Client: The target is the Tat pathway signal sequence domain protein from Levilactobacillus.

Target sequence: MTNGKGENLMDLRKVGLTCATGLTLGLAMVFTPAPAQAAKTLPGMAYTHTTPAKARGTWYTHTVVVGGYYKTVVKPHAVTWYYKAKHAGKWQKERQLKNQYLYVYRYNLKMTTTTLHMFGFYGANQKKGNFHFLSTRSIKGKSVRVMVDDNGSVNYHAWKNVK

Starting binder: MEDDKELKIFKELVEAIKEALNSKNLDAVEILLRALKYYRKQVKDKKKKKKMEKIRKKLIEVIKKKYKNGGISKEDYEEFIKILK

Folding the sequences together gives this model.
């Protein structure tokens, strides 16, 4: 216990500013991310804190469940998910994983004609990740890059391709 | 040389799925099955679709055998078959 009177809490105050609920009462835990058992390691697969270069950028999809949309922003050390309800005009940040709190699982399956880039994004203590793979789809005769989610949703870089 | 790129990708995915099943890497099985479904849906040639359908049915039997032998749970079996159909 080495906390001075507020001087050790720089990151805690920034976190408190972004969290308007009473759940900020867990200040010591927010201040120290303590994965009880370190990040989960999936059997037979390694993880890193860096996203695949080919997965980076902004992706859009129509969700198959509720008629809304997801936007996924993939940066080298961060992934942010946004949701927009069908009738809403504004994206709402739903979740973000950054730096040491982002665990990236990758598997590249080399095939004769291509490499299938598969990857998953995990938070600490998460048993299941959000698995994805990269592919292409022909739209009006043009080859368009896509990211396919584990629920079957297809994500596009260009919003105009979202159905 | 009738095995063009699409059919070859499909066959290689099936082999990767069998290997993942044997190593009990069930998360890999799930995502590979979704990739297989995606590539199957992209094919429009009826001759290729027929070949893929035969292979898909064989893969269903492989998964069923793993389930009957206790190699995967009922919940995983049902999910894998749902994706594959």
């Amino acid at each position: 216990m080495t906390n001075g009177k507020g001087e050790n809490l720089m990151d805690l105050r920034k976190v408190g500013l972004t969290c308007a609920t009473g759940l900020t009462l867990g200040l010591a835990m927010v201040f120290t991310p303590a994965p009880a058992q370190a990040a989960k390691t999936l059997p037979g697969m390694a993880y890193t804190h860096t996203t695949p270069a080919k997965a980076r950028g902004t992706w859009y999809t129509h969700t198959v469940v509720v008629g809304g949309y997801y936007k996924t922003v993939v940066k080298p050390h961060a992934v942010t998910w946004y949701y927009k309800a069908k009738h809403a005009g504004k994206w709402q940040k739903e979740r973000q994983l950054k730096n040491q709190y982002l665990y990236v699982y990758r598997y590249n399956l080399k095939m004769t004609t291509t490499t299938l880039h598969m990857f998953g994004f995990y938070g600490a203590n998460q048993k299941k990740g959000n698995f994805h793979f990269l592919s292409t789809r022909s739209i009006k005769g043009k080859s368009v890059r896509v990211m396919v989610d584990d629920n079957g949703s297809v994500n596009y870089h260009a919003w105009k391709n979202v159905k | 040389m009738e095995d063009d790129k699409e059919l070859k990708i499909f066959k290689e995915l099936v082999e990767a799925i069998k290997e993942a099943l044997n190593s009990k890497n069930l998360d890999a099985v799930e995502i590979l099955l979704r990739a297989l479904k995606y590539y199957r849906k992209q094919v429009k040639d009826k001759k290729k679709k027929k070949k893929m359908e035969k292979i898909r049915k064989k893969l269903i039997e492989v998964i069923k055998k793993k389930y009957k032998n206790g190699g995967i749970s009922k919940e995983d079996y049902e999910e894998f078959i749902k994706i594959l159909k």

Consultant: All the structures and binding effects we discuss are predicted by computation, not measured.

Client: What does N25D, in a binder loop, do?

Consultant: It leaves predicted binding about the same. The asparagine only grazes target P43, and the aspartate only grazes target Y105, so the new charge seems to find no useful partner. Elsewhere, binder A28 and L32 meet target Y107, while binder I9 and R34 lose touch with target T114 and N151, respectively. The starting sequence remains the working design.

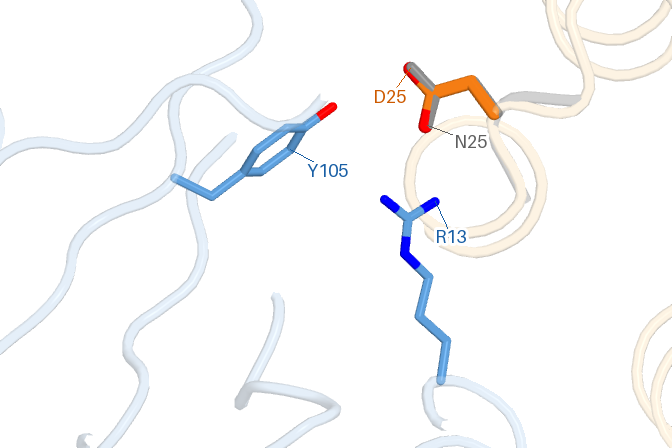
N25D near target R13 and Y105, with the old binder overlaid on the new pose, the old side chain gray, the new one orange and target residues blue. Dashes in these pictures mark polar contacts in a single prediction; the discussion ignores those that don't recur across predictions.

Client: How about I31M, in the binder's second helix?

Consultant: That candidate is a better predicted binder. Isoleucine lies against target M118, F131, H132 and F133. Methionine keeps M118 and F131, gives up the others and reaches target M45. Its longer, unbranched chain may adapt more easily to this patch of methionines and aromatic rings. Binder E30 also gains contact with target F131, and binder L32 with target Y107, although the contacts with target T114 and N151 drop away. I31M enters the working design.

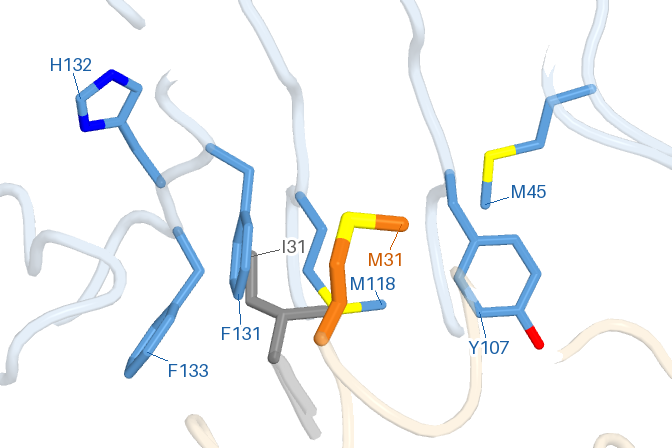
I31M among target M45, Y107, M118, F131, H132 and F133.

Client: And adding I9F, in the first helix?

Consultant: It makes a far better predicted binder. Both side chains rest against target M111, but the binder shifts its position. Binder N25 now hydrogen-bonds to target Y105, and binder D27 to target Y122, while leaving target L42. An aromatic ring offers methionine a broad nonpolar face, so the gain could come from that fit, from the distant hydrogen bonds, or from both. The working design now carries I9F and I31M.

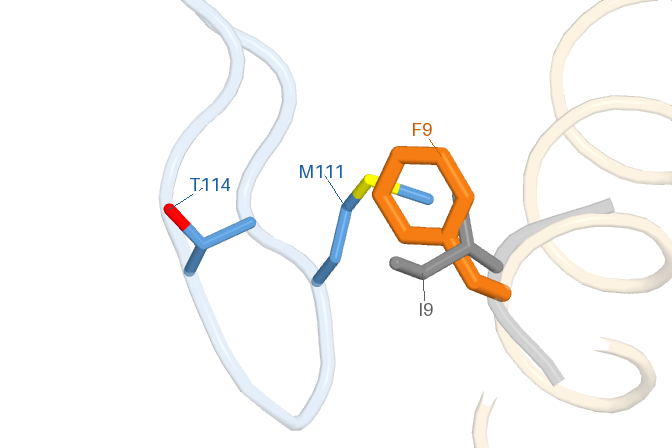
I9F beside target M111 and T114, with the old binder overlaid on the new pose.

Client: What happens next door with K8F?

Consultant: The result is a poorer predicted binder, so K8 stays. Lysine and phenylalanine both touch target T112, and binder E12 even gains some packing there, so the contacts don't explain the decline. Possibly a large hydrophobic ring is poorly sheltered beside a small, polar loop residue.

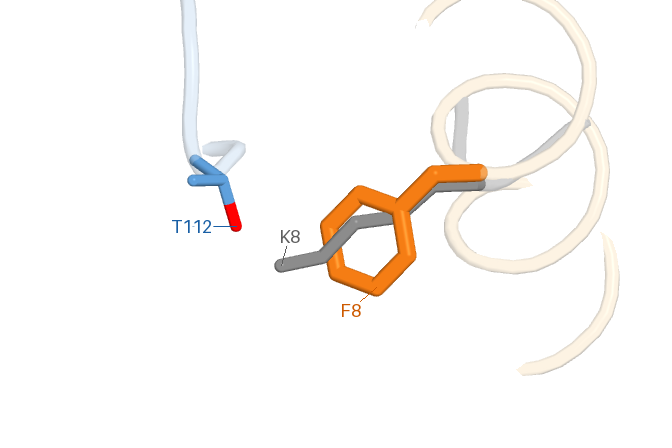
K8F next to target T112.

Client: What about L32T, in the second helix?

Consultant: This one is a better predicted binder. Leucine touches target Y107 and M118, both on strands, whereas threonine keeps only M118. Meanwhile, binder N25 comes into contact with target M45. One reading is that the smaller side chain lets the neighboring binder loop settle against the target. L32T joins I9F and I31M in the working design.

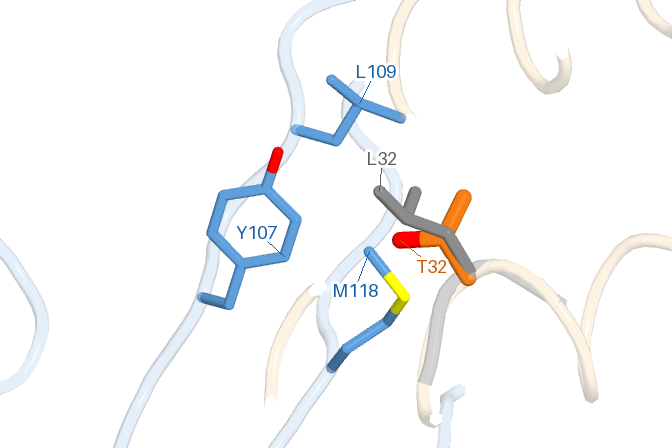
L32T with target Y107, L109 and M118.

Client: How does K58E, in the third helix, fare?

Consultant: It is a comparable predicted binder. Neither side chain has a lasting contact with the target, which is probably why even a charge reversal makes little difference. The mutation is not carried forward.

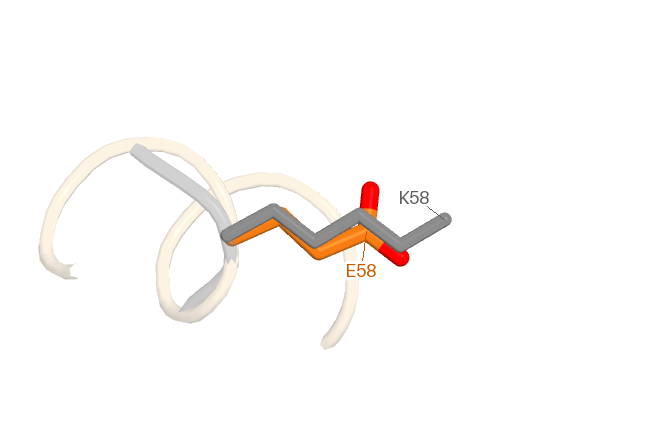
K58E on the binder, with no target residue close enough to be drawn.

Client: And K37R, back in the second helix?

Consultant: Predicted binding is essentially unchanged. Lysine has no consistent partner on the target, while arginine hydrogen-bonds to the backbone of target D150. However, binder N25 loses its contact with target M45. The changes may cancel, or the new bond may be worth little more than the bonds to water it replaces. The working design keeps K37.

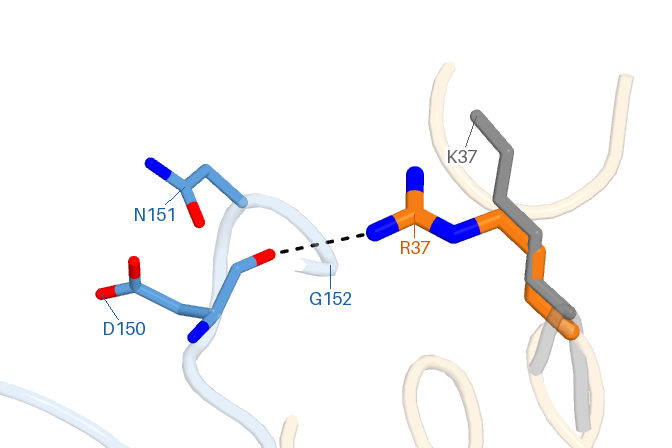
K37R near target D150, N151 and G152.

Client: What does K8Q do in the first helix?

Consultant: It gives neither a better nor a poorer predicted binder, and it isn't adopted. Glutamine lacks the lysine's contact with target T112 and finds no steady replacement. That suggests neither the contact nor the positive charge contributes much.

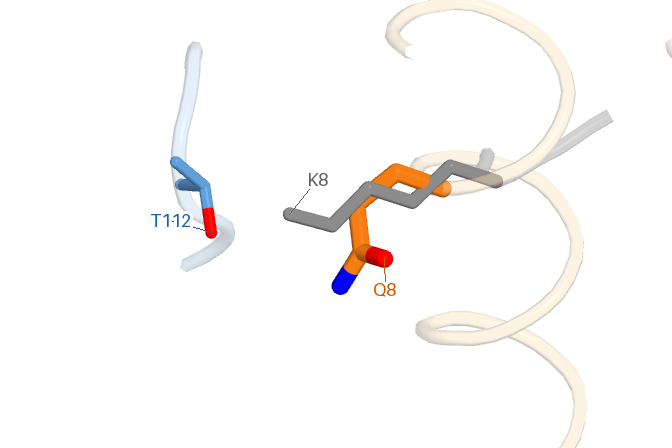
K8Q beside target T112.

Client: How about Y38N, in the second helix?

Consultant: That is a far poorer predicted binder. In the working design, the tyrosine lies against target F133 and V148 and hydrogen-bonds to target R137. Asparagine retains only F133. It can form hydrogen bonds too, but is probably too short to cover these strand residues and reach R137. The losses extend further: binder N25 parts from target M45 and Y105, and binder D27 loses its hydrogen bond to target Y122. Y38 may therefore help seat the whole helix, and it stays.

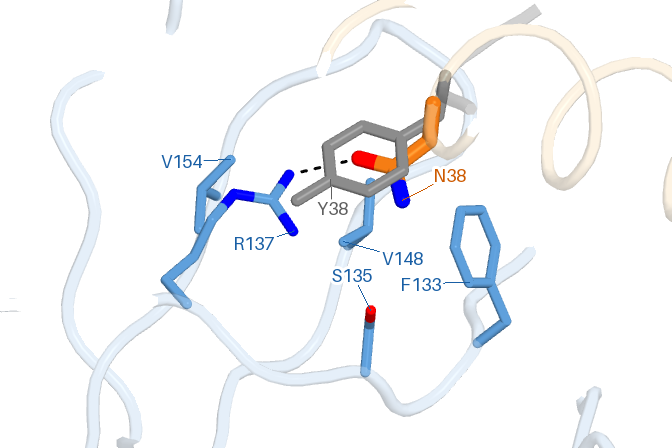
Y38N with target F133, S135, R137, V148 and V154.

Client: What comes of E30Y, on the same helix?

Consultant: A poorer predicted binder. Both side chains touch target K128 and F131, but glutamate forms a salt bridge with K128, where tyrosine offers a neutral hydrogen bond. The salt bridge from binder E79, in the fourth helix, to K128 also disappears. Binder R34 no longer sits close to that lysine's like charge, but any relief apparently falls short. I infer that target K128 favors an acidic partner. E30 is retained.

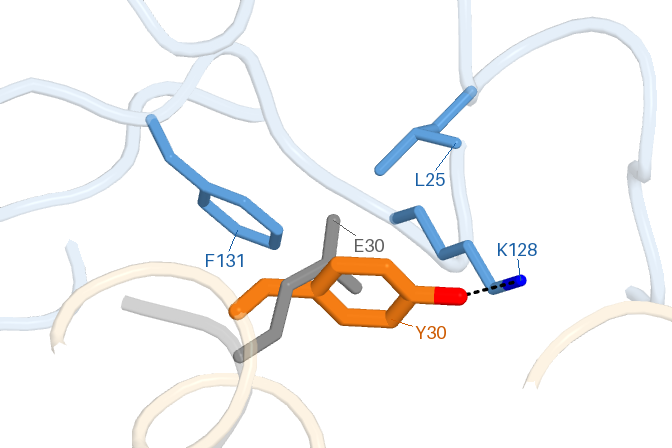
E30Y near target L25, K128 and F131.

Client: And D27I, near the start of that helix?

Consultant: This candidate is a poorer predicted binder than the working design. Aspartate forms a salt bridge with target K40, hydrogen-bonds to Y122 and nestles among Y105, Y122 and F131. Isoleucine keeps target Y105 and picks up L42 and M45, but its hydrocarbon side chain cannot replace the polar bonds. Binder N25 also loses target M45 and Y105, and binder K8 loses target T112. The mutation is set aside.

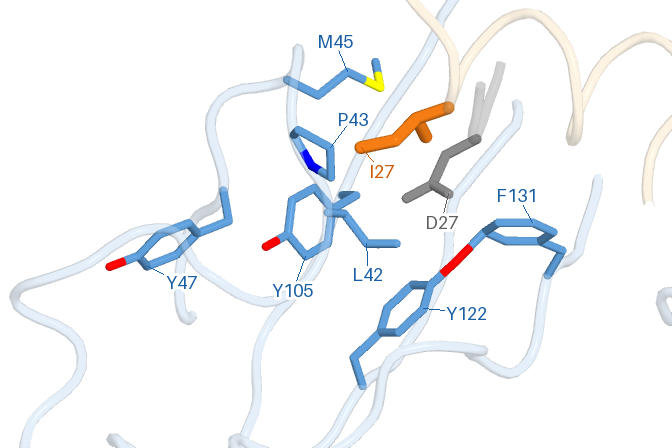
D27I among target L42, M45, Y105, Y122 and F131.

Client: What about D27F?

Consultant: It too is a poorer predicted binder. The ring spreads across target L42, M45, Y105, Y107, F119 and F131, and binder M31 gains target H132. Yet the aspartate's bonds to target K40 and Y122 are gone, and binder N25 and K8 suffer the same losses as with isoleucine. Together, these candidates suggest that added nonpolar contact doesn't make up for a well-placed carboxylate here. D27 stays.

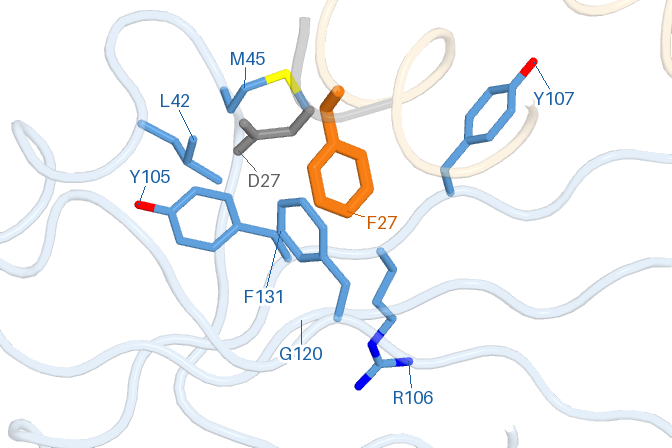
D27F among target L42, M45, Y105, Y107 and F131.

Client: How does K8R, in the first helix, compare?

Consultant: As a predicted binder it is about level with the working design, which remains as it is. Arginine preserves the charge but only brushes target T112, where lysine rests against it. Lysine, glutamine and arginine perform alike while phenylalanine does worse, so this position seems to suit a flexible polar residue, charged or not.

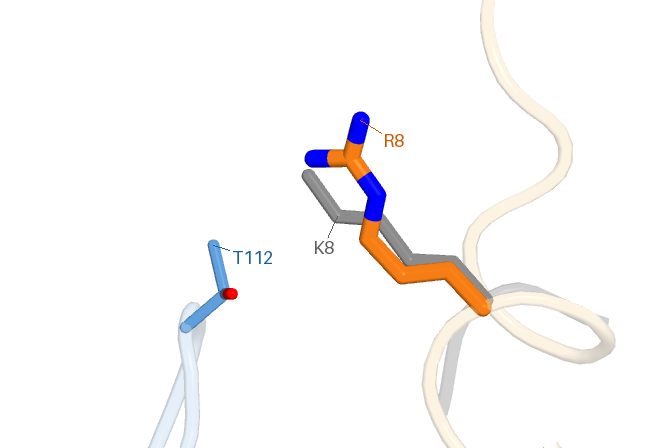
K8R alongside target T112.

Client: And E12V, a turn further along?

Consultant: That makes a far poorer predicted binder. Glutamate lies against target M111 and hydrogen-bonds to both the backbone and side chain of target T112. With valine, the binder can't be placed reliably on the target, so there are no new contacts to interpret. Valine's short, nonpolar side chain cannot make those bonds, which may remove an anchor on the target loop. E12 is kept.

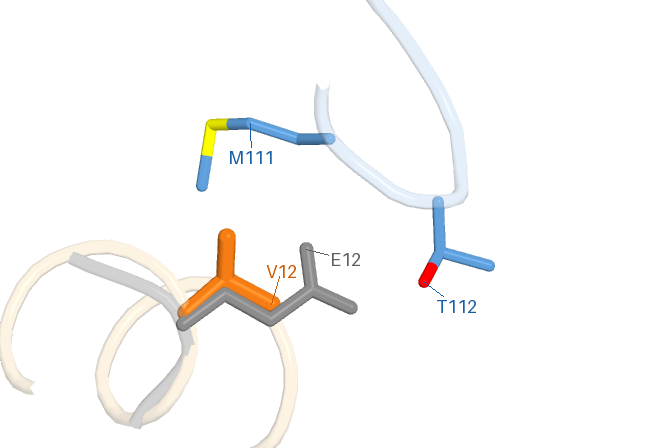
E12V by target M111 and T112, with the variant overlaid on the working design's pose.

Client: What does E12M give?

Consultant: Again a far poorer predicted binder, with no dependable binding arrangement, so it is not taken up. Methionine is closer to glutamate in length, suits helices and could in principle touch target M111. Valine's size and branching are therefore unlikely to be the whole explanation. The likelier shared cause is the loss of glutamate's hydrogen bonds to target T112.

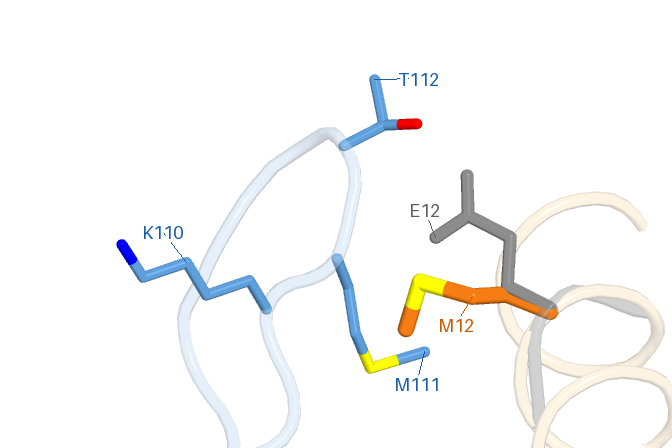
E12M by target K110, M111 and T112, with the variant overlaid on the working design's pose.

Client: Which design comes out best overall?

Consultant: The one carrying I9F, I31M and L32T. It is a far better predicted binder than the start, and its interface is modelled with confidence.

Final binder: MEDDKELKFFKELVEAIKEALNSKNLDAVEMTLRALKYYRKQVKDKKKKKKMEKIRKKLIEVIKKKYKNGGISKEDYEEFIKILK

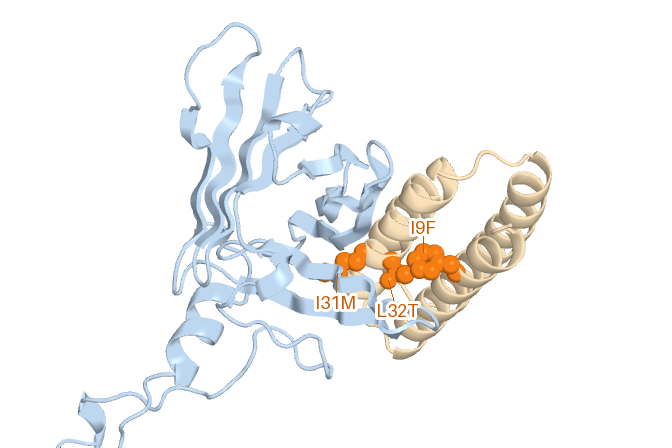
The whole final complex, with the target pale blue, the binder pale orange and the side chains that differ from the start as orange spheres.

Client: So what does this target want from a binder?

Consultant: The predictions favor nonpolar contact with its strands, held in place by specific polar bonds. On the binder's first helix, that means an aromatic F9 against target M111, and E12 hydrogen-bonded to target T112. On the second, it means a flexible M31 against target M118 and F131, a small T32 beside it, and Y38 spanning target F133, V148 and R137. Acidic side chains are favored at binder positions 27 and 30, facing target K40 and K128, respectively.

Binder positions 37 and 58 tolerate the mutations tried, and position 8 accepts long polar residues. The predictions argue against phenylalanine at 8, hydrophobic replacements for D27 and tyrosine in place of E30. Most strongly, they argue against shortening Y38 to asparagine or making E12 nonpolar.